User: One helix-borne leucine of my target, the ATP-cone domain-containing protein from Candidatus Woesebacteria, meets several nanobody side chains at once.

Target: MGILRVKKKDGSEEDFDKGKITAGVIKSGASEEEAEKVVQEVEIWANTVEGGVVSTDEIAAKVVESLLGVNLKASTSFEEYRKTKTSESN

Starting nanobody: QVQLQESGGGLVQAGGSLRLSCAASGNTDSILVMGWYRQAPGKEREFVAAIARSGRTKYADSVKGRFTISRDNAKNTVYLQMNSLKPEDTAVYYCASLPGEYWGQGTQVTVSS

Predicted structure:
């Protein structure tokens, strides 16, 4: 299995970085334990993606969905942030 | 703009069932998570259930095992199947998008004993 890649909005790619996801989830109000659970789910999902490349938007959506199952307030906060970023990138 | 329209509320005896619908129209591609909240007279609005576009769900503890949320992405519609209803479930039920950008007008559910 090759290294999972992330495609950013500007078209550039970078390696999948679990630490960035963890930091964002904790900022949304989740505990470290909840963040580990979310990151695990996101990583498992990302490794099922054909081609080994996921977009930052896909990752953010998956984080919101995974958080929904463990921490509603954190999921809501992360979705609010995601919508702000999406709206700005029009 | 997104518009949310609830339907399916009404009067039912305790132990009975109702199915609520929430139809979304407008720019619905931006909505990832939809859900239901309820408010009884004199109480704060409380979370009931939510469902993500992927099908991932979350329920309030008070409704687990009795209520089921589902969605039809092709119709942009979310459903709340409410079984084994109790008088305590009496409330106005609101459809909403997370994080709370859009709200429906509410539909009354009344459960008589």
């Amino acid at each position: 299995m090759g290294i999972l890649r992330v495609k950013k909005k500007d078209g550039s790619e970078e390696d999948f970085d679990k630490g960035k996801i963890t930091a964002g989830v904790i900022k949304s109000g989740a505990s470290e334990e909840e963040a580990e659970k979310v990151v695990q789910e996101v990583e498992i999902w990302a490794n099922t993606v054909e081609g080994g490349v996921v977009s930052t938007d896909e990752i953010a959506a998956k984080v919101v969905e995974s958080l929904l199952g463990v921490n509603l307030k954190a999921s809501t906060s992360f979705e609010e942030y995601r919508k702000t970023k999406t709206s700005e990138s029009n | 703009q997104v518009q949310l329209q609830e339907s399916g509320g009404g009067l039912v005896q305790a132990g009975g069932s109702l199915r609520l619908s929430c139809a979304a129209s407008g720019n619905t591609d931006s909505i990832l998570v939809m859900g239901w909240y309820r408010q009884a007279p004199g109480k704060e609005r409380e979370f009931v259930a939510a469902i993500a576009r992927s099908g991932r769900t979350k329920y309030a503890d008070s409704v687990k095992g009795r209520f089921t949320i589902s969605r039809d992405n092709a119709k942009n519609t979310v459903y709340l199947q409410m079984n084994s209803l109790k008088p305590e479930d009496t409330a106005v039920y609101y459809c909403a998008s997370l994080p709370g950008e859009y709200w429906g007008q509410g539909t009354q559910v009344t459960v008589s004993s």

What surrounds it?

Expert: That is Leu68, on a helical surface where the target's nonpolar Ala61, Val64 and Leu72 lie among charged residues such as Glu65, Glu79 and Lys83. All structures and outcomes here are computed, without experimental confirmation. Numbering is sequential along each chain, not by an antibody scheme.

User: Each round makes replacements in the current lead, initially the starting nanobody. How does p.Leu32Phe affect the favourability of binding?

Expert: It is predicted to fall sharply. The binder's Leu32, in CDR1, rests against target Ala61, Val64, Glu65 and Glu79. A ring may fit poorly in this design, but the variant has no reliable pose to inspect.

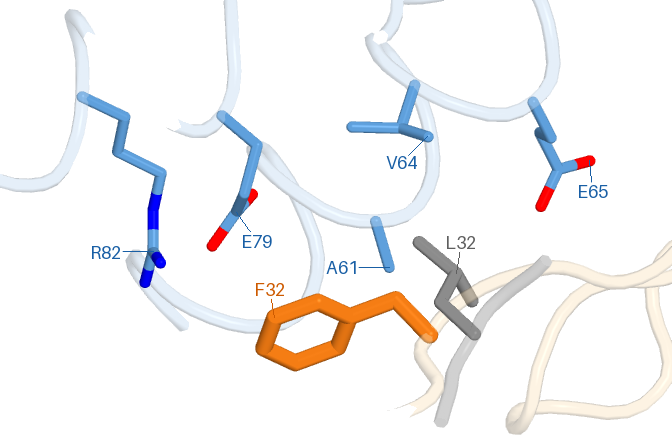
Close-up of p.Leu32Phe, with the old side chain gray, the new orange, and target Ala61, Val64, Glu65, Glu79 and Arg82 blue. In every panel, a dashed line is a polar contact in that particular model; some don't hold up in repeat predictions, and the text doesn't count them.

User: Tell me whether p.Leu32Tyr, p.Val33Ser, p.Arg53Trp and p.Glu101Asn affect binding.

Expert: They seem to: predicted binding weakens greatly, leaving no dependable pose. Val33's nonpolar contact with target Leu68 and Glu101's salt bridge to target Lys83 are plausible casualties, whereas Arg53 only grazes the target to begin with.

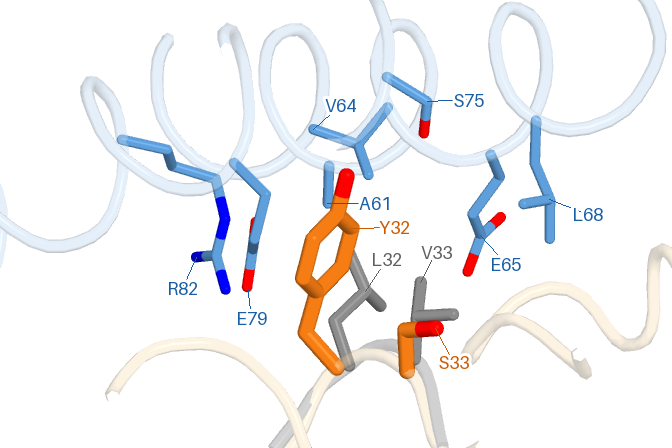
p.Leu32Tyr and p.Val33Ser overlaid on the earlier pose, near target Val64 and Leu68.

User: With p.Ser30Thr, p.Leu32Thr, p.Arg56Lys and p.Pro99Arg, does it bind less or more avidly?

Expert: Far less avidly, by prediction, and its placement is uncertain. Arg56 in CDR2 bonds to target Glu41 and the Ser66 backbone. Lysine keeps the charge with less hydrogen-bonding reach, though any of these replacements could be responsible.

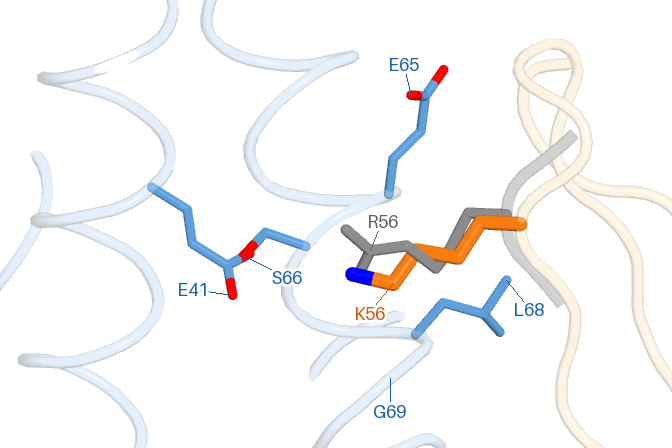
p.Arg56Lys beside target Glu41, Ser66 and Leu68.

User: How does favourability respond to p.Ser30Met, p.Ser54Pro, p.Lys58Arg and p.Pro99Phe?

Expert: It drops steeply in the prediction. The original residues, spread across all three loops, touch target residues including Glu65, Leu68 and Lys83. Without a trustworthy new pose, the cause stays open.

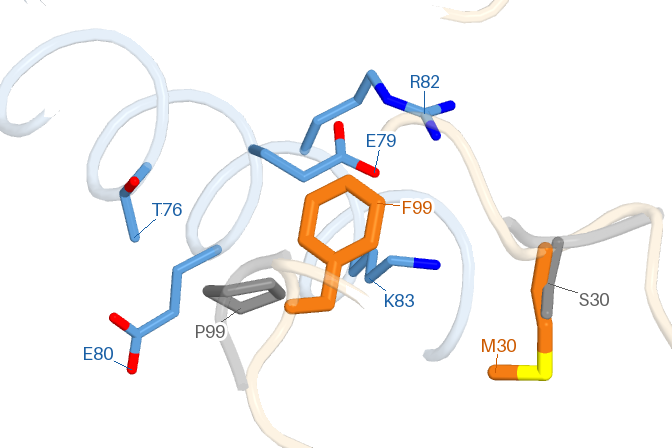
p.Pro99Phe and p.Ser30Met overlaid on the earlier pose, near target Glu80 and Lys83.

User: Does p.Leu32Met alone affect binding?

Expert: Apparently: modelled binding is much weaker, with no settled pose. Methionine is nonpolar but unbranched and flexible, suggesting that shape matters beside target Ala61 and Val64.

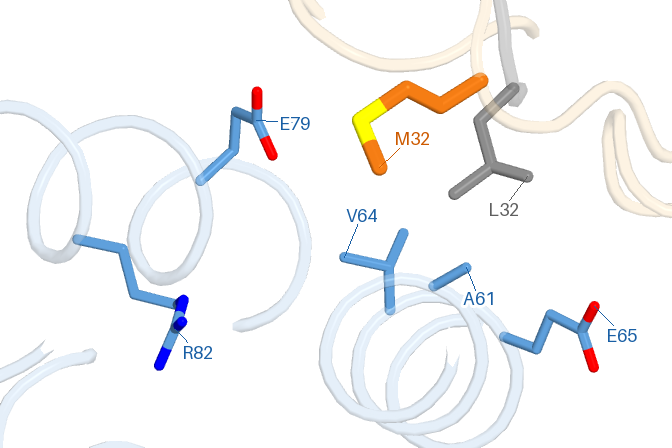
p.Leu32Met beside target Ala61, Val64 and Glu65.

User: Is binding less or more avid with p.Leu32Asn, p.Ser54Pro, p.Arg56Lys and p.Leu98Lys?

Expert: Much less avid, as computed. Both leucines turn polar, including Leu98 in CDR3, which leans on target Thr76. Lost nonpolar packing is a possible cause, but no clear pose confirms it.

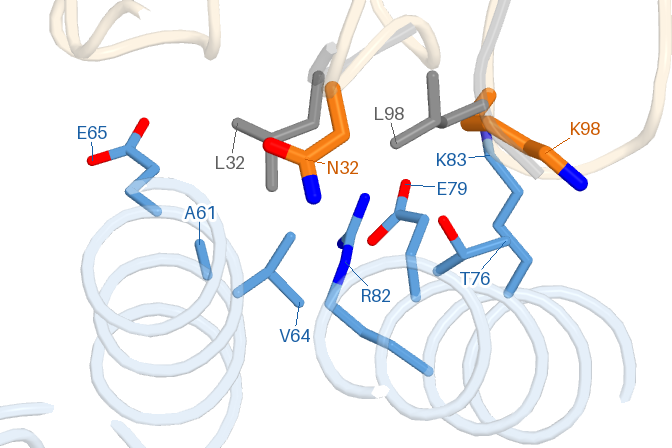
p.Leu98Lys and p.Leu32Asn overlaid on the earlier pose, near target Val64 and Thr76.

User: What does p.Arg56His do to favourability?

Expert: It is predicted to plunge. The geometry is unresolved, but histidine, shorter and mostly neutral, probably cannot reproduce arginine's salt bridge to target Glu41.

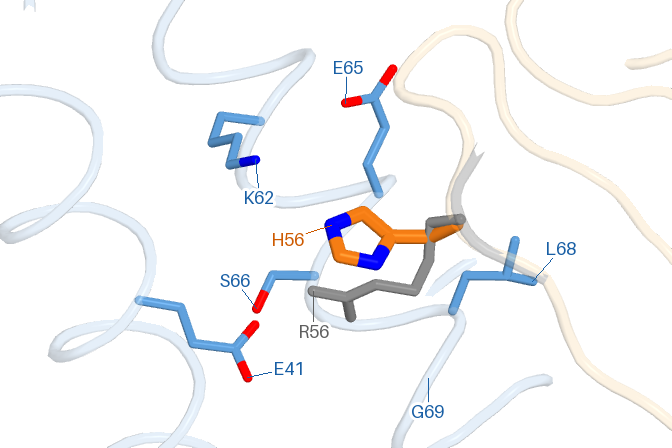
p.Arg56His overlaid on the earlier pose, near target Glu41 and Ser66.

User: Tell me whether p.Leu98Trp matters.

Expert: It seems to: expected binding weakens severely. Tryptophan may be too bulky where leucine meets target Thr76, although no credible pose emerges to show this.

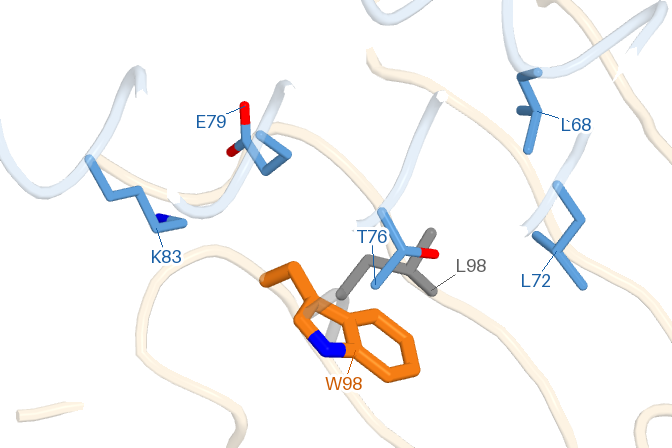
p.Leu98Trp overlaid on the earlier pose, near target Leu72, Thr76 and Glu79.

User: Do p.Leu32Thr, p.Ala52Ile, p.Arg53Trp and p.Leu98His make binding less or more avid?

Expert: Far less avid in the prediction, with no firm placement. Isoleucine adds bulk where Ala52 sits against target Glu65, while both leucines become more polar. These effects cannot be separated.

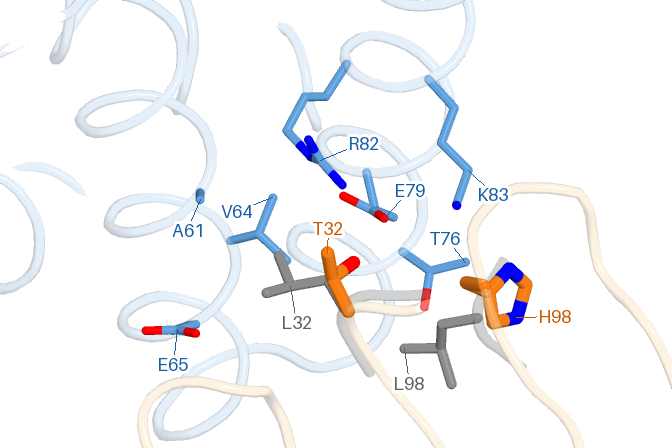
p.Leu98His and p.Leu32Thr overlaid on the earlier pose, near target Val64 and Thr76.

User: How is favourability affected by p.Ser54Pro alone?

Expert: It goes far down, as modelled, and the pose is doubtful. Ser54 hydrogen-bonds to target Glu65. Proline has neither a hydroxyl nor a backbone NH to donate, and may also distort CDR2.

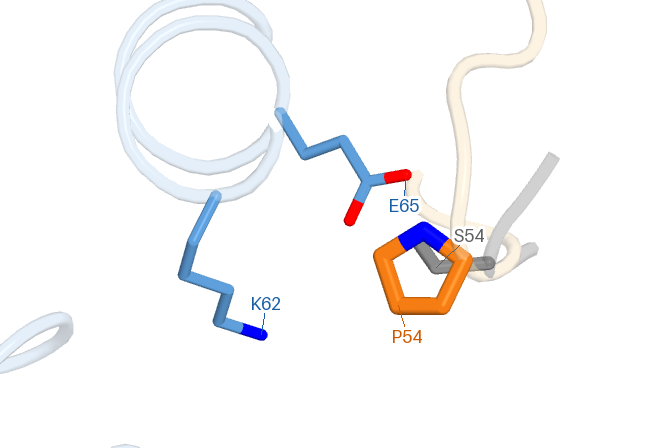
p.Ser54Pro overlaid on the earlier pose, near target Lys62 and Glu65.

User: Does p.Pro99Ile affect binding?

Expert: It seems to: predicted binding improves, making this the current lead. Isoleucine keeps proline's contacts with target Thr76, Glu80 and Lys83 and adds Glu79, which the binder's Leu98 now reaches too. Removing proline's constraint may let CDR3 settle against the helix.

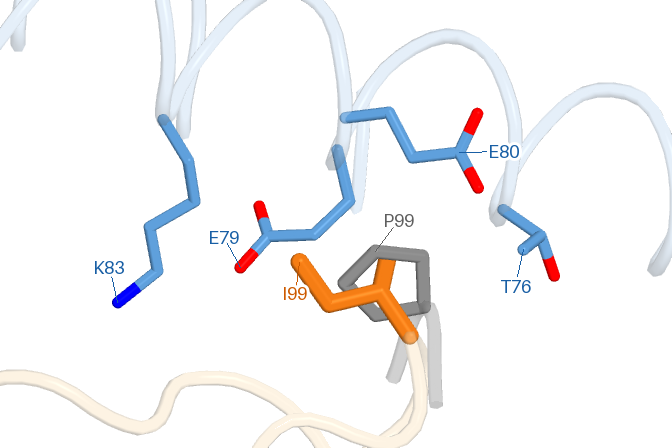
p.Pro99Ile beside target Thr76, Glu79, Glu80 and Lys83.

User: On that background, does p.Leu32Phe bind less or more avidly?

Expert: Far less avidly, by prediction. Leucine here touches target Ala61, Val64 and Arg82, and the ring adds Ala60 and Glu79. However, Ser54 loses its backbone hydrogen bond to target Glu65, and Leu98 leaves target Glu79. Local gains may come at the other loops' expense.

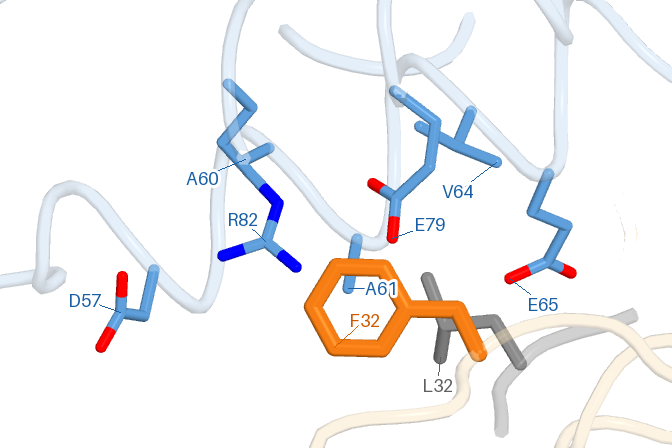
p.Leu32Phe beside target Ala60, Ala61, Val64 and Arg82.

User: How does p.Lys58His change favourability?

Expert: It goes up in the prediction, and this becomes the current lead. Lysine simply lies against target Leu68. Histidine keeps that contact, hydrogen-bonds to the same residue's backbone and reaches target Leu72. A compact polar ring seems suited to both jobs, although Ile99 slips off target Thr76.

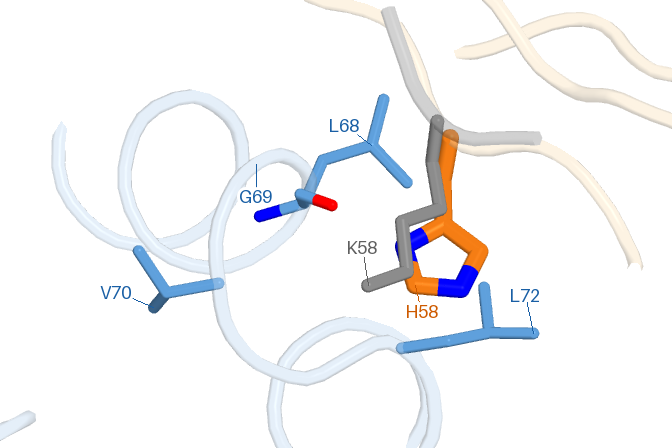
p.Lys58His beside target Leu68 and Leu72.

User: Tell me whether p.Leu32Tyr, p.Val33Ser, p.Arg53Trp and p.Ile99Leu alter binding.

Expert: They appear to: computed binding weakens greatly, without a convincing pose. The first three also occur together in an earlier unfavourable round, so disturbed CDR1 packing on target Val64 and Leu68 is plausible but unproven.

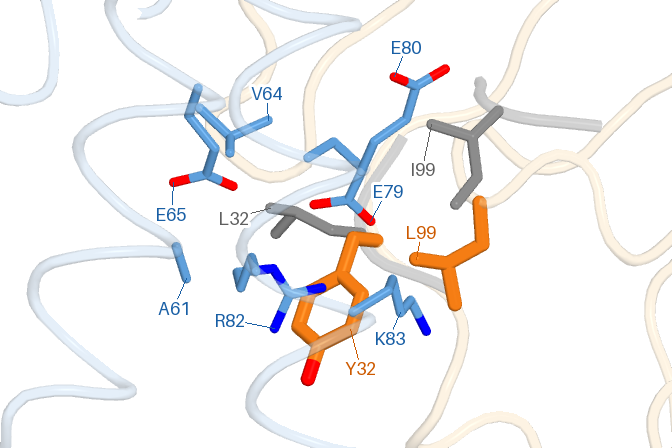
p.Leu32Tyr and p.Ile99Leu overlaid on the earlier pose, near target Val64 and Glu80.

User: Is binding less or more avid with p.Ser30Thr, p.Ala50Pro, p.His58Asn and p.Ile99Thr?

Expert: Less avid, as modelled. Pro50 gains packing against target Leu68 and Leu72, while Asn58 loses it and retains only the hydrogen bond. Binder positions 30, 99 and 101 all give up contacts with target Lys83, and Ser54 loses its bond to target Glu65. Together, the losses probably outweigh the gains.

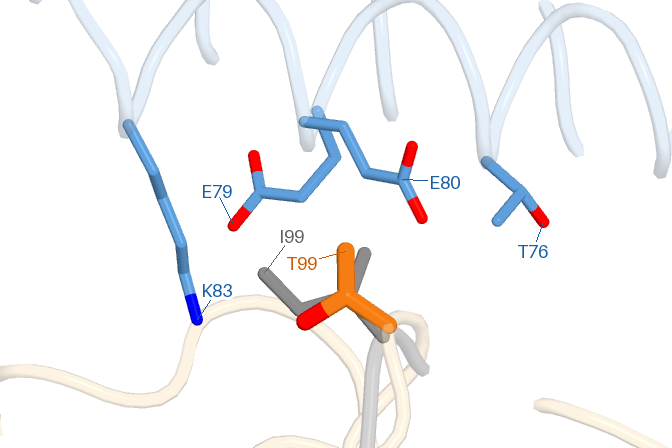
p.Ile99Thr beside target Glu79, Glu80 and Lys83.

User: What happens to favourability with p.Ser30Gln, p.Leu32Phe, p.Ser54Gly and p.Ile99Gly?

Expert: It is predicted to rise, and all four enter the current lead. Gln30 trades serine's backbone bond to target Lys83 for hydrogen bonds to Asp57 and Arg82. Phe32 lies against those two target residues, plus Ala60, Ala61 and Val64.

Both new glycines make little contact, but the backbones of binder Gly55 and Arg56 now bond to target Glu65, as Arg56 releases target Ser66. Added flexibility may help accommodate the ring, though this round isolates no single replacement.

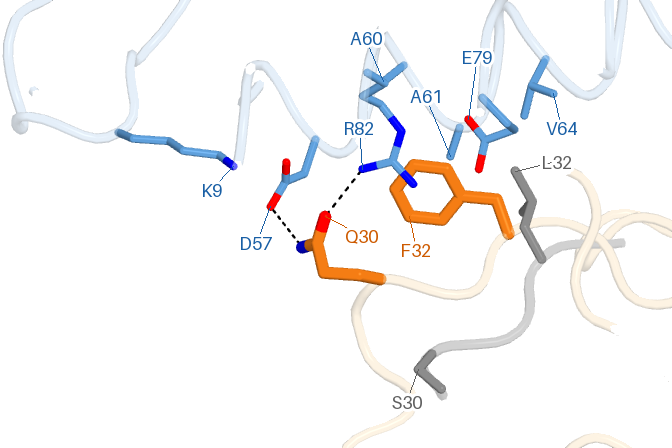
p.Leu32Phe and p.Ser30Gln beside target Asp57, Ala60, Val64 and Arg82.

User: Does the reversal p.Phe32Leu affect binding?

Expert: It seems to: predicted binding weakens sharply. Leucine no longer reaches target Asp57 or Ala60, Gln30 loses hydrogen bonds to target Asp57 and Arg82, and Val33 leaves target Val64. The ring, unfavourable in earlier backgrounds, apparently supports its neighbours in this one.

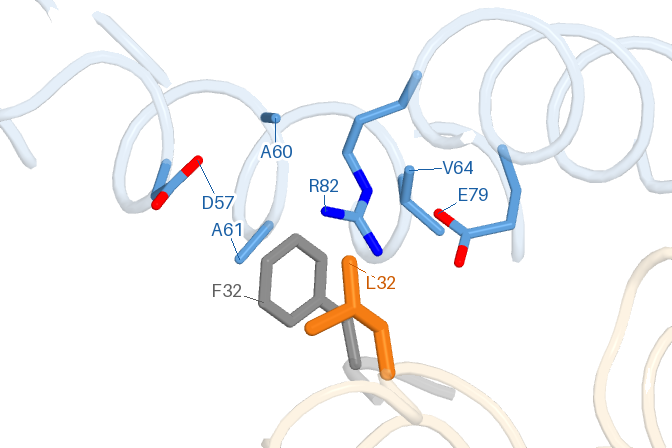
p.Phe32Leu beside target Asp57, Ala60 and Arg82.

User: Does p.Phe32Leu with p.Ala50Leu, p.Ile51Trp and p.Leu98Ile bind less or more avidly?

Expert: Less avidly, by prediction, and in a different pose. Leu32 merely brushes target Glu58, Leu50 stays on target Leu68, and Trp51 finds no stable partner. Binder residue 98 moves from target Ser75, Thr76 and Glu79 to Ala61 and Val64, perhaps filling the space the ring vacates.

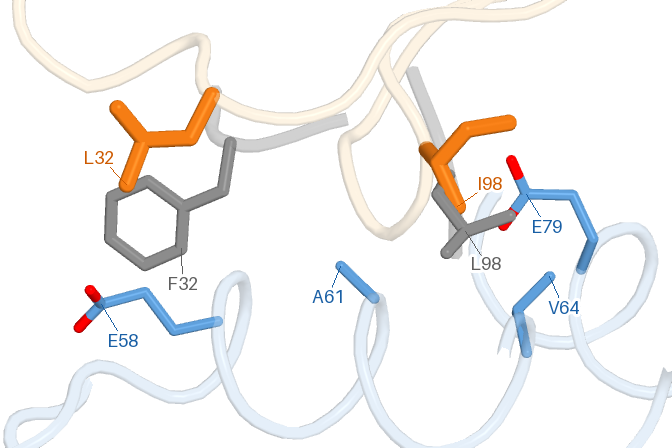
p.Leu98Ile and p.Phe32Leu, with the old binder overlaid on the new pose, near target Glu58, Ala61 and Val64.

User: Which design is best overall?

Expert: The one carrying p.Ser30Gln, p.Leu32Phe, p.Ser54Gly, p.Lys58His and p.Pro99Gly relative to the start. Its predicted binding is far better, with a confidently modelled interface.

Sequence: QVQLQESGGGLVQAGGSLRLSCAASGNTDQIFVMGWYRQAPGKEREFVAAIARGGRTHYADSVKGRFTISRDNAKNTVYLQMNSLKPEDTAVYYCASLGGEYWGQGTQVTVSS

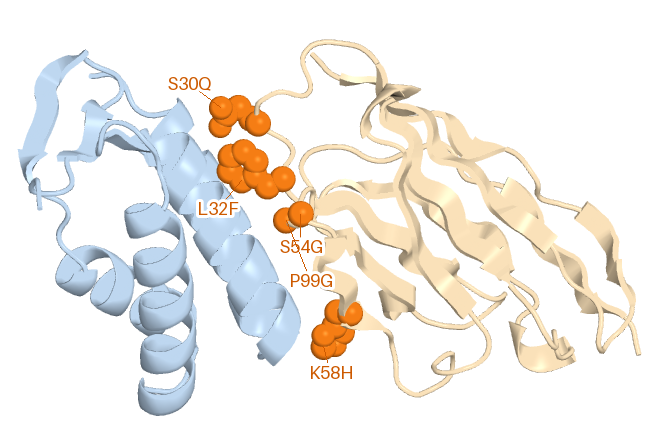
The whole final complex, with the target pale blue, the binder pale orange, and side chains that differ from the start as orange spheres.

User: What does this target want from a binder?

Expert: The predictions favour nonpolar packing bordered by hydrogen bonds. In CDR1, that means Phe32 over target Ala60, Ala61 and Val64, with Gln30's long amide reaching target Asp57 and Arg82. The ring helps only in the background containing Gln30, Gly54 and Gly99.

The binder's Val33, Phe47, Ala50 and hydrogen-bonding His58 cover target Leu68 and Leu72. Arg56 supplies a long positive side chain for target Glu41, while the CDR2 backbone engages target Glu65. In CDR3, a medium-sized leucine at 98 suits the surface around target Thr76.

The predictions argue against proline at 54, histidine at 56, tryptophan at 98 and methionine at 32, each tested singly in the starting nanobody. They also warn against judging position 32 apart from its surroundings.